# An antibody Fv against an NTF2 family protein

Our target is a nuclear transport factor 2 family protein from Aurantimonas sp. CSK15Z-1. The site spans its N-terminus and nearby helices, strands and loops.

Here is the target: MSDIEFAVRRFVEAFNASDWSGLAGLLAEDVAYDPAGGERLIGRQAVHEHLALQARKGRRTLEDLAVFRTEDAPRAALECTLRLDAAPDGARTRRAAALFFDIDDGWISRITAYERPAG

And here is our starting Fv: VH: QVQLQESGAELVRPGASVKLSCKASGYTFTDYSINWVKQRPGQGLEWIGNIYPGSGSTNYNQKFKDKATLTVDKSSNTAYIQLSSPTSEDSAVYYCTRINPEENYWGQGTTLTVSA VL: DIQLTQSPALMSASPGEKVTMTCSASSSVNPVYWYQQKPRSSPKPWIYLTSNLESGVPARFSGSGSGTSYSLTISSMEAEDAATYYCQQASSKPKTFGGGTKLELK

Backbone model:
């Protein structure tokens, strides 16, 4: 298993378990996160707070995973479906999504997220 | 089984460039970075930098950017650290490591002595 | 650079004593790693992700902590535990180590 495969797998596991503390441990201290909507976030604390805030809107799950990696660089892309089970009634939506990762020694240093718009 | 086998002890004169090696086995060499760590006698540990064998991409501790050059030879699964213009402050044990959040492997270390 | 300060620098313990050593960070880190080093040997990975024991590490060892404060504890000192212990953070570059705690058998 490569550092890239390790980082992506652990990220998805923590995300799908809503384990935001565990997910933060996979991030470089100065991680840059470009969410699908809103401004860039810098640092583990900002990313942790953002993900926890998003979790108040409902449970988010990454499904239908396809992982792509570059041949010679520690970078990966994850194509997936983002499922939201919205609070309080559990209404479910699904959107095509992509996440791009830069990785350093298995710590994630950058995440760029894209989602297909609703509709 | 992952192994990092480092080259033998070196004795050099000040100014004579030196290159230490770390041969990796038991895994796909291009799948993981190699990190280098310095330990002076009776002192703590200092991270020098890392190198990704696939791309040759490096990250250096600013303290060592003018001292150390990290390279790899993919055909022999070997990582190298070259020390420019050695002084007595460069006398230390140099370790190569393979580390990520959950896995951590160390070579046995190479003792470098720079005699005045 | 994140500075890790280990305390105490030197300590002794008799067999059976509980041992606790600390690692303080200049800013918040997570996780912290611990190494055991004996003379003429490389550092041995000992505790990873703050609290998980490496394979072969005796159950008397434990790690804990969060934020800027971390500790390694030995519940009951044994002679083989005499060594120098280092903490490390690896999530912020440059990666940094603490100065070490030398634990001697009394």
């Amino acid at each position: 298993m490569s550092d890239i495969e390790f980082a992506v797998r652990r990220f998805v596991e923590a995300f799908n378990a809503s384990d935001w503390s565990g997910l933060a441990g996979l991030l470089a201290e100065d991680v840059a996160y470009d969410p699908a909507g809103g401004e860039r976030l810098i640092g583990r604390q900002a990313v942790h707070e953002h993900l926890a805030l998003q979790a108040r809107k409902g449970r988010r799950t990454l499904e239908d995973l396809a992982v792509f990696r570059t041949e010679d660089a520690p970078r990966a892309a994850l194509e997936c479906t983002l499922r939201l089970d919205a609070a309080p009634d559990g209404a479910r939506t699904r959107r095509a999504a992509a996440l791009f990762f830069d990785i350093d020694d298995g710590w994630i240093s950058r995440i760029t997220a894209y989602e297909r718009p609703a509709g | 089984q992952v192994q990092l086998q480092e080259s033998g002890a070196e004795l050099v004169r000040p100014g004579a460039s030196v290159k230490l090696s770390c041969k990796a086995s038991g895994y796909t060499f291009t799948d993981y970075s190699i990190n280098w760590v310095k330990q002076r006698p009776g002192q703590g540990l200092e991270w020098i930098g890392n190198i990704y064998p696939g791309s040759g991409s490096t990250n250096y501790n600013q303290k060592f950017k003018d001292k150390a050059t990290l390279t790899v030879d993919k055909s022999s699964n070997t990582a190298y650290i070259q020390l420019s213009s050695p002084t007595s402050e460069d006398s230390a044990v140099y370790y190569c490591t393979r580390i990520n959040p959950e896995e951590n492997y160390w070579g046995q270390g190479t003792t470098l002595t720079v005699s005045a | 650079d994140i500075q890790l300060t280990q305390s105490p620098a030197l300590m002794s313990a008799s067999p059976g004593e509980k041992v606790t050593m600390t690692c303080s960070a200049s800013s918040s880190v997570n996780p912290v790693y611990w190494y055991q080093q004996k003379p003429r040997s490389s550092p041995k990975p000992w505790i990873y992700l703050t609290s998980n024991l490496e394979s072969g590490v005796p159950a008397r060892f434990s790690g804990s902590g969060s934020g800027t404060s971390y500790s390694l504890t030995i519940s009951s000192m044994e002679a083989e535990d005499a060594a120098t212990y280092y903490c490390q953070q690896a999530s912020s570059k440059p990666k940094t180590f603490g100065g070490g705690t030398k634990l001697e058998l009394k």

Several acidic residues lie in the site, including D3, E29, D104 and D105, alongside R10, R44, R69 and the aromatic W107. Binder residues carry a VH or VL label and are numbered sequentially along each chain.

Every structure and binding effect we discuss is computed, not measured. We compare each design with the baseline, the best one so far.

## 1. VH E102A and VL N30R/S91N

Given these replacements, the model expects greatly diminished binding. In the baseline, VH E102 forms a salt bridge with target R10, while VL N30 and S91 hydrogen-bond to target R44. The variant has no reliable placement, so we cannot separate their effects.

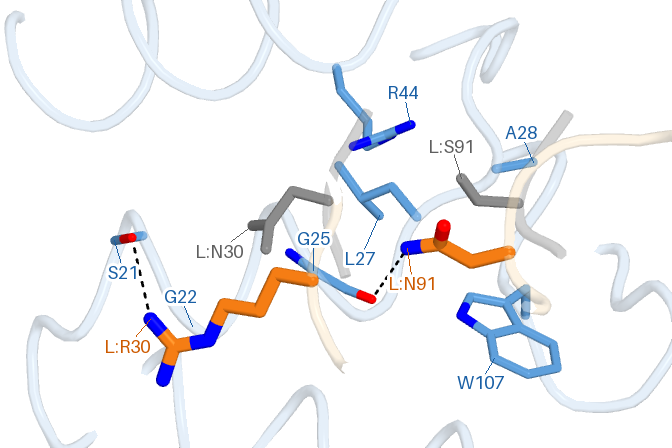
VL S91N and N30R near target G25, R44 and W107, with old side chains gray, new ones orange and target residues blue. Here and below, any dashes link polar atoms that lie close in one sampled model; the text goes by what most predictions agree on, which may be fewer bonds.

## 2. VH Y32R and VL N30E

Against the baseline, this variant's predicted binding is far worse. VH Y32 lies along target M1, S2 and D3, and VL N30 reaches R44 through its backbone. The new charges look complementary on paper, yet no dependable complex emerges to explain the result.

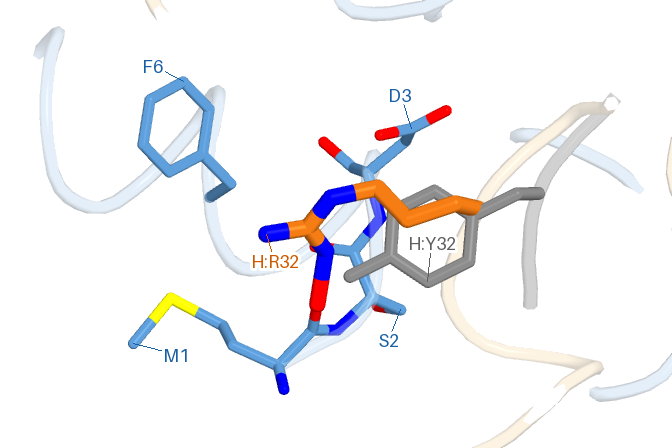
VH Y32R beside target M1, S2, D3 and F6.

## 3. VH Y52L/N59S/N100Y

This variant is predicted to bind less strongly. In the baseline, VH Y52 rests against target P74, VH N59 grazes D104, and VH N100 hydrogen-bonds to D3. Tyrosine may be too bulky at 100, but the placement is uncertain and other replacements accompany it.

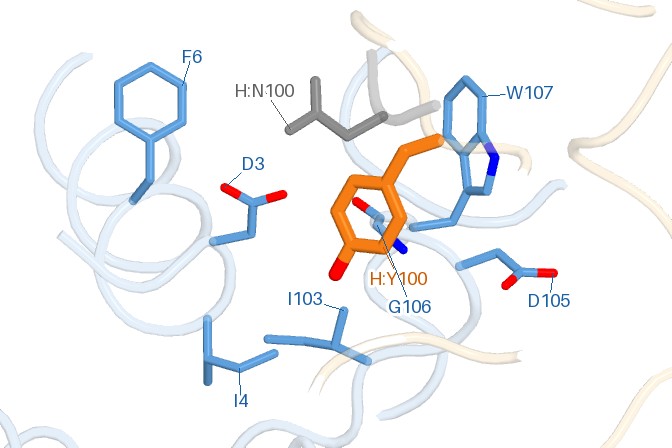
VH N100Y near target D3, F6 and D105.

## 4. VH Y32G

With VH Y32G, we expect essentially unaltered binding. Glycine gives up the contacts with target M1 and S2, and VH D31 loses its salt bridge to R69. Meanwhile VH R98 gains one with target D3, perhaps compensating. The tyrosine seems dispensable, though our baseline stays.

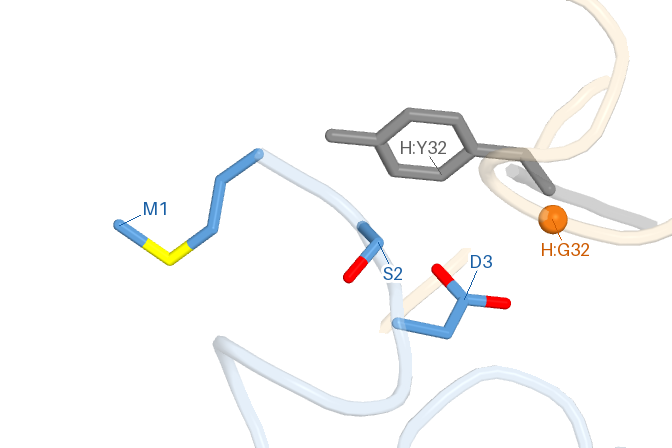
VH Y32G beside target M1, S2 and D3.

## 5. VH Y52F/N100E

The model judges this variant's binding much worse and cannot place it reliably. Phenylalanine keeps the ring that meets target P74, dropping only the hydroxyl. Glutamate puts a negative charge where VH N100 meets target D3, so repulsion is plausible, though not isolated.

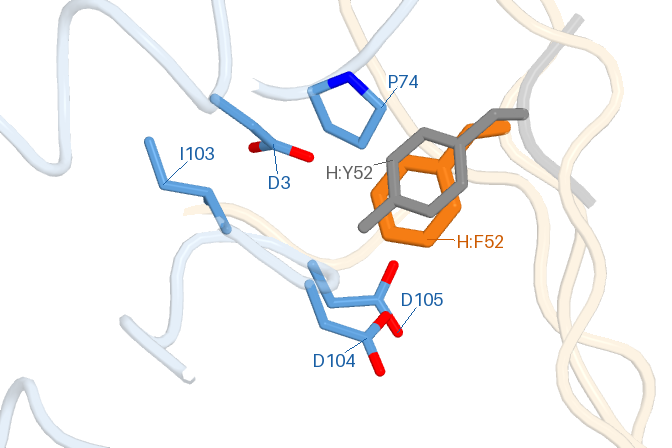
VH Y52F, laid onto the earlier design's pose, near target P74, D104 and D105.

## 6. VH S33K/N35K

With this pair, the Fv is expected to bind far less strongly. Both original residues hydrogen-bond to target D105. Lysines offer it an opposite charge, but may be too long and crowd each other. Without a trustworthy structure, that remains an inference.

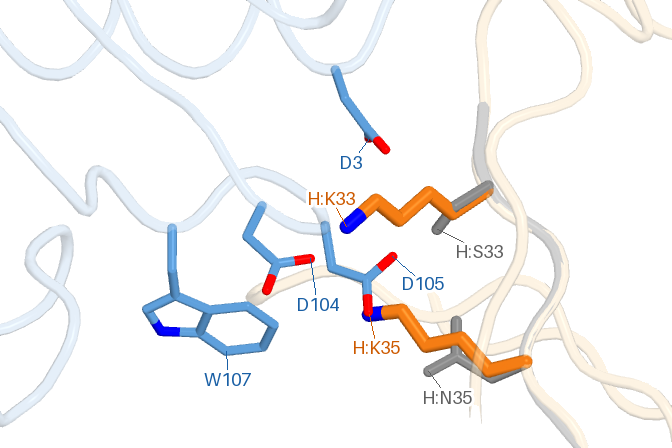
VH S33K/N35K, laid onto the earlier design's pose, near target D104 and D105.

## 7. VH E102A

Given VH E102A alone, the model expects sharply diminished binding. Alanine cannot replace the salt bridge to target R10 or reach as far toward F6, and the complex becomes uncertain. This replacement alone could account for design 1.

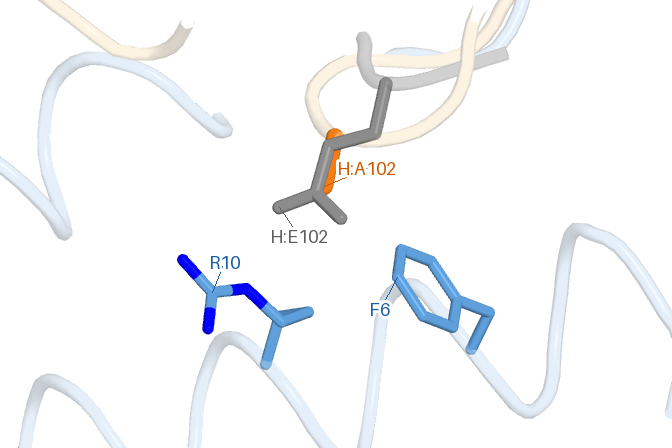
VH E102A beside target F6 and R10.

## 8. VH S55N/P101L and VL A90V

Compared with the baseline, predicted binding is better. VH S55 only brushes target D72, whereas asparagine sits against it, with a hydrogen bond between their backbones. VH L101 keeps the contacts with target G106 and W107, and VL V90 still meets W107.

Elsewhere, VH Y52 gains a hydrogen bond to target R69, while VH S33 loses its bond to D105. We cannot credit any single replacement, and all three enter the new baseline.

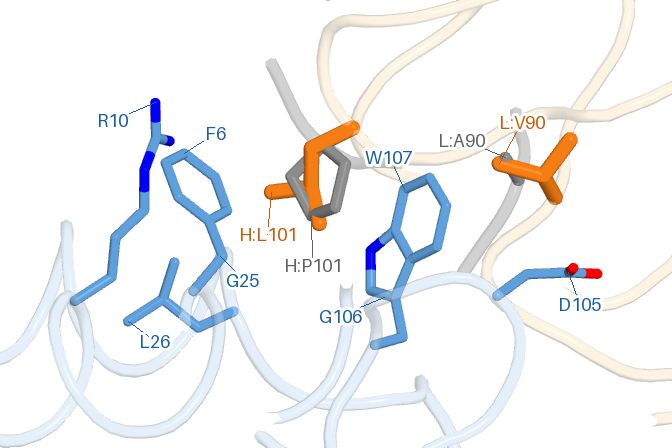
VH P101L and VL A90V around target G106 and W107.

## 9. VL K95Y

This variant is predicted to bind much less strongly. Tyrosine cannot reproduce the salt bridge from VL K95 to target D105, and no convincing placement remains. We infer that this acidic loop needs the positive charge, has little room for a ring, or both.

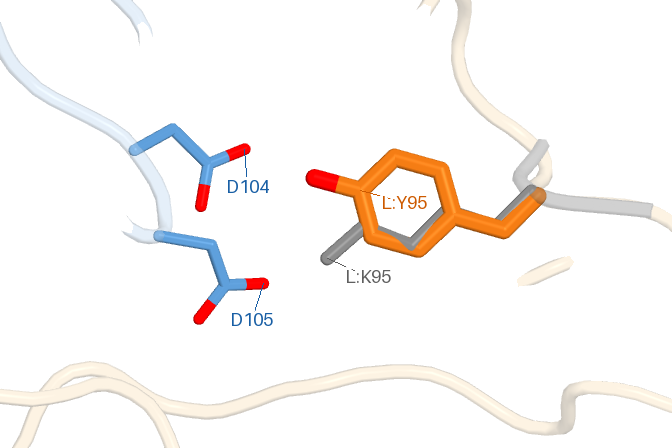
VL K95Y, laid onto the earlier design's pose, beside target D104 and D105.

## 10. VH L101R

Given VH L101R, the model expects improved binding. Leucine touches target G106 and W107. Arginine keeps the W107 contact and reaches the backbone of G25 with a hydrogen bond. An unfavorable approach between VH E103 and target D3 also disappears.

Those gains apparently outweigh bringing a positive charge near target R10 and losing the VL Y33 contact with W107. We carry VH R101 forward.

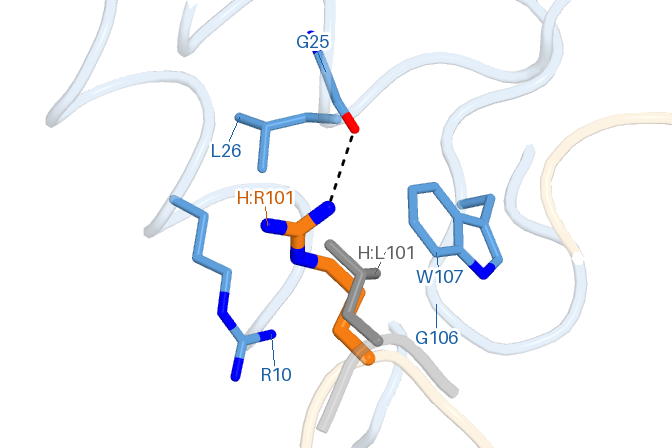
VH L101R among target R10, G25 and W107.

## 11. VH N55L and VL S91D

This variant's predicted binding falls far below the baseline's. Leucine preserves the contacts with target D72. VL D91 turns a hydrogen bond to target R44 into a salt bridge, but loses the backbone bond to E29 and the contact with W107, while sitting against E29's like charge.

VH N50 and N59 also lose hydrogen bonds to target D104, although VH Y52 and S33 gain bonds to that loop. A new salt bridge evidently guarantees nothing.

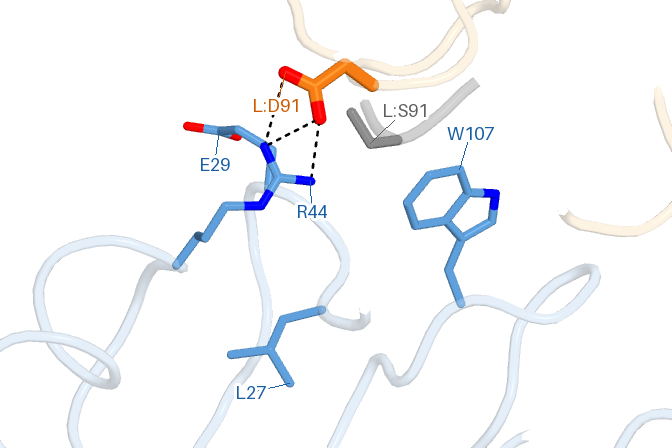
VL S91D among target E29, R44 and W107.

## 12. VH N100K

The VH N100K variant is expected to bind less strongly. Lysine trades asparagine's hydrogen bond to target D3 for a salt bridge, and VH N59 loses its bond to D104. The contacts do not fully explain the decline, but the compact, neutral amide may simply fit better.

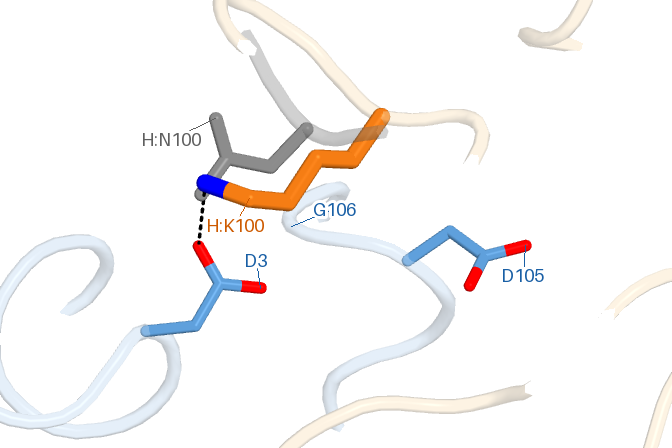
VH N100K near target D3, D105 and G106.

## 13. VH I99Y/N100K/R101W

With these replacements, we expect severely diminished binding. VH I99 only skims target D105, lysine at 100 is already disfavored, and tryptophan is unlikely to reproduce arginine's bond to target G25. The new rings may crowd the loop, but the model finds no reliable arrangement.

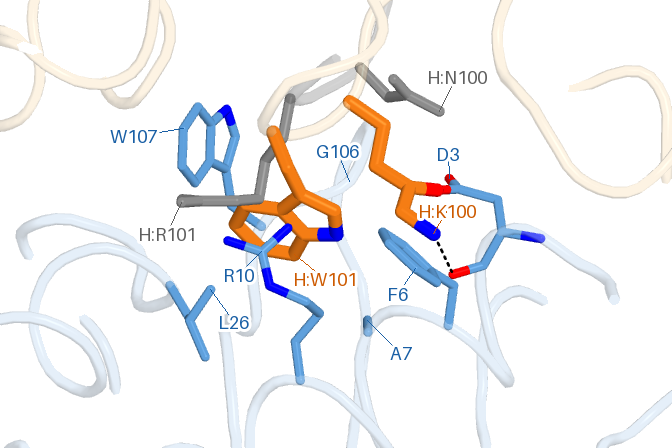
VH N100K/R101W near target D3, R10 and W107.

## 14. VH N55W/R101N and VL K93R

The model judges binding far worse here. Tryptophan adds bulk by target D72, asparagine shortens the reach toward G25 and W107, and arginine keeps the charge that pairs with D104. With the complex unresolved, we cannot assign the blame.

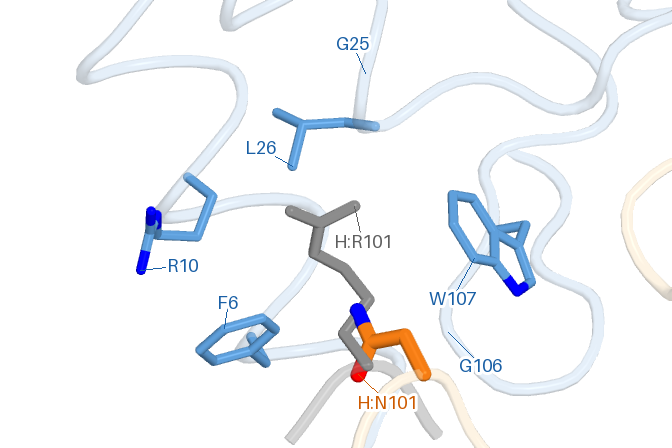
VH R101N near target G25, L26 and W107.

## 15. VH Y32F and VL V90A

This variant is predicted to bind more strongly. Phenylalanine gives up the hydrogen bond to target M1 and lies against S2 and D3. Restoring VL A90 keeps the W107 contact and adds a backbone hydrogen bond to it.

VH R101 also gains a backbone bond with target D105, and VL S91 another bond to E29. Slightly smaller side chains may let the surfaces settle closer. Both replacements join the baseline, their contributions unseparated.

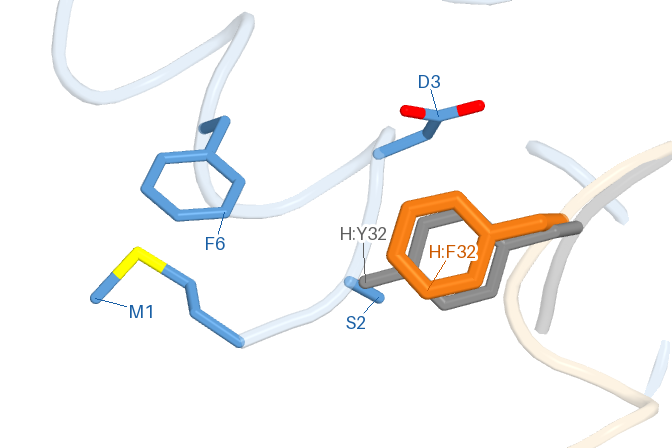
VH Y32F beside target M1, S2 and D3.

## 16. VH F32L/S33G and VL S91D

Given this combination, the model expects greatly diminished binding and offers no dependable structure. We remove the ring beside target S2 and D3, a serine that grazes D105, and the serine bonded to E29. Aspartate beside E29 is again suspect, as in design 11, though never tested alone.

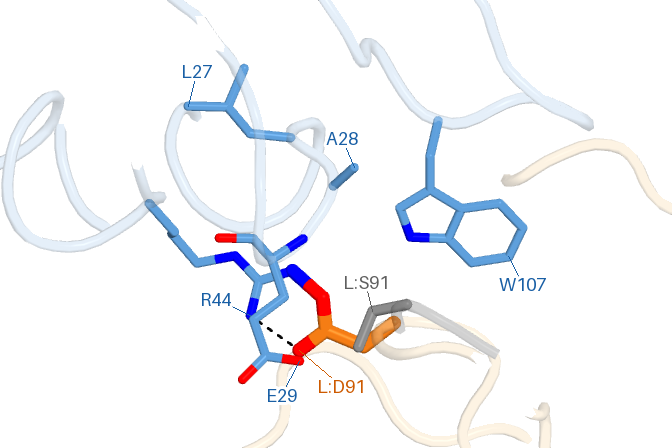
VL S91D near target E29, R44 and W107.

## What this target wants

Design 15 is our best overall, with a confidently modelled interface and far better predicted binding than the start. It carries VH Y32F/S55N/P101R, and VL is back to its original sequence.

Here it is: VH: QVQLQESGAELVRPGASVKLSCKASGYTFTDFSINWVKQRPGQGLEWIGNIYPGNGSTNYNQKFKDKATLTVDKSSNTAYIQLSSPTSEDSAVYYCTRINREENYWGQGTTLTVSA VL: DIQLTQSPALMSASPGEKVTMTCSASSSVNPVYWYQQKPRSSPKPWIYLTSNLESGVPARFSGSGSGTSYSLTISSMEAEDAATYYCQQASSKPKTFGGGTKLELK

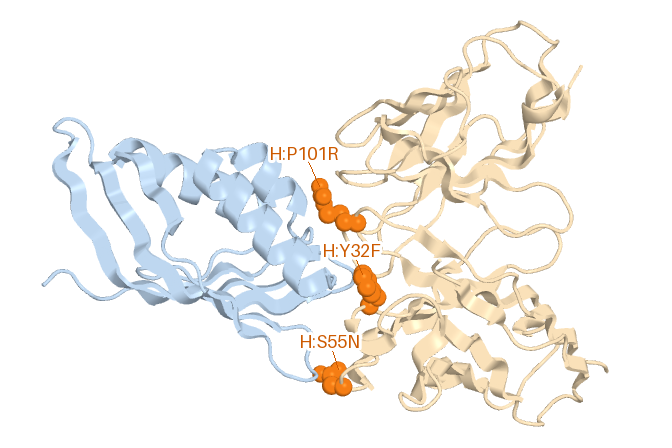
The final complex, with the target pale blue, the binder pale orange and side chains that differ from the start as orange spheres.

The predictions favor keeping the existing charge pairs, most clearly VH E102 with target R10 and VL K95 with D105. Around the target's D104–D105 loop, the preferred design also uses VL K93 and neutral asparagines at VH 35, 50 and 59. Target D3 prefers asparagine to lysine at VH 100.

Beside target W107, the model favors arginine at VH 101, long enough to reach the G25 backbone. The best design adds small residues at VL 90 and 91, with the serine bonding to target E29. VH F32 covers the target's N-terminus, though a ring there seems optional, while VH Y52 and N55 hold the D72–P74 loop.

The predictions argue against removing the VH E102 or VL K95 charge. More tentatively, they discourage crowding target D105 with extra lysines, placing acids beside D3 or E29, and adding bulky rings at VH 99–101.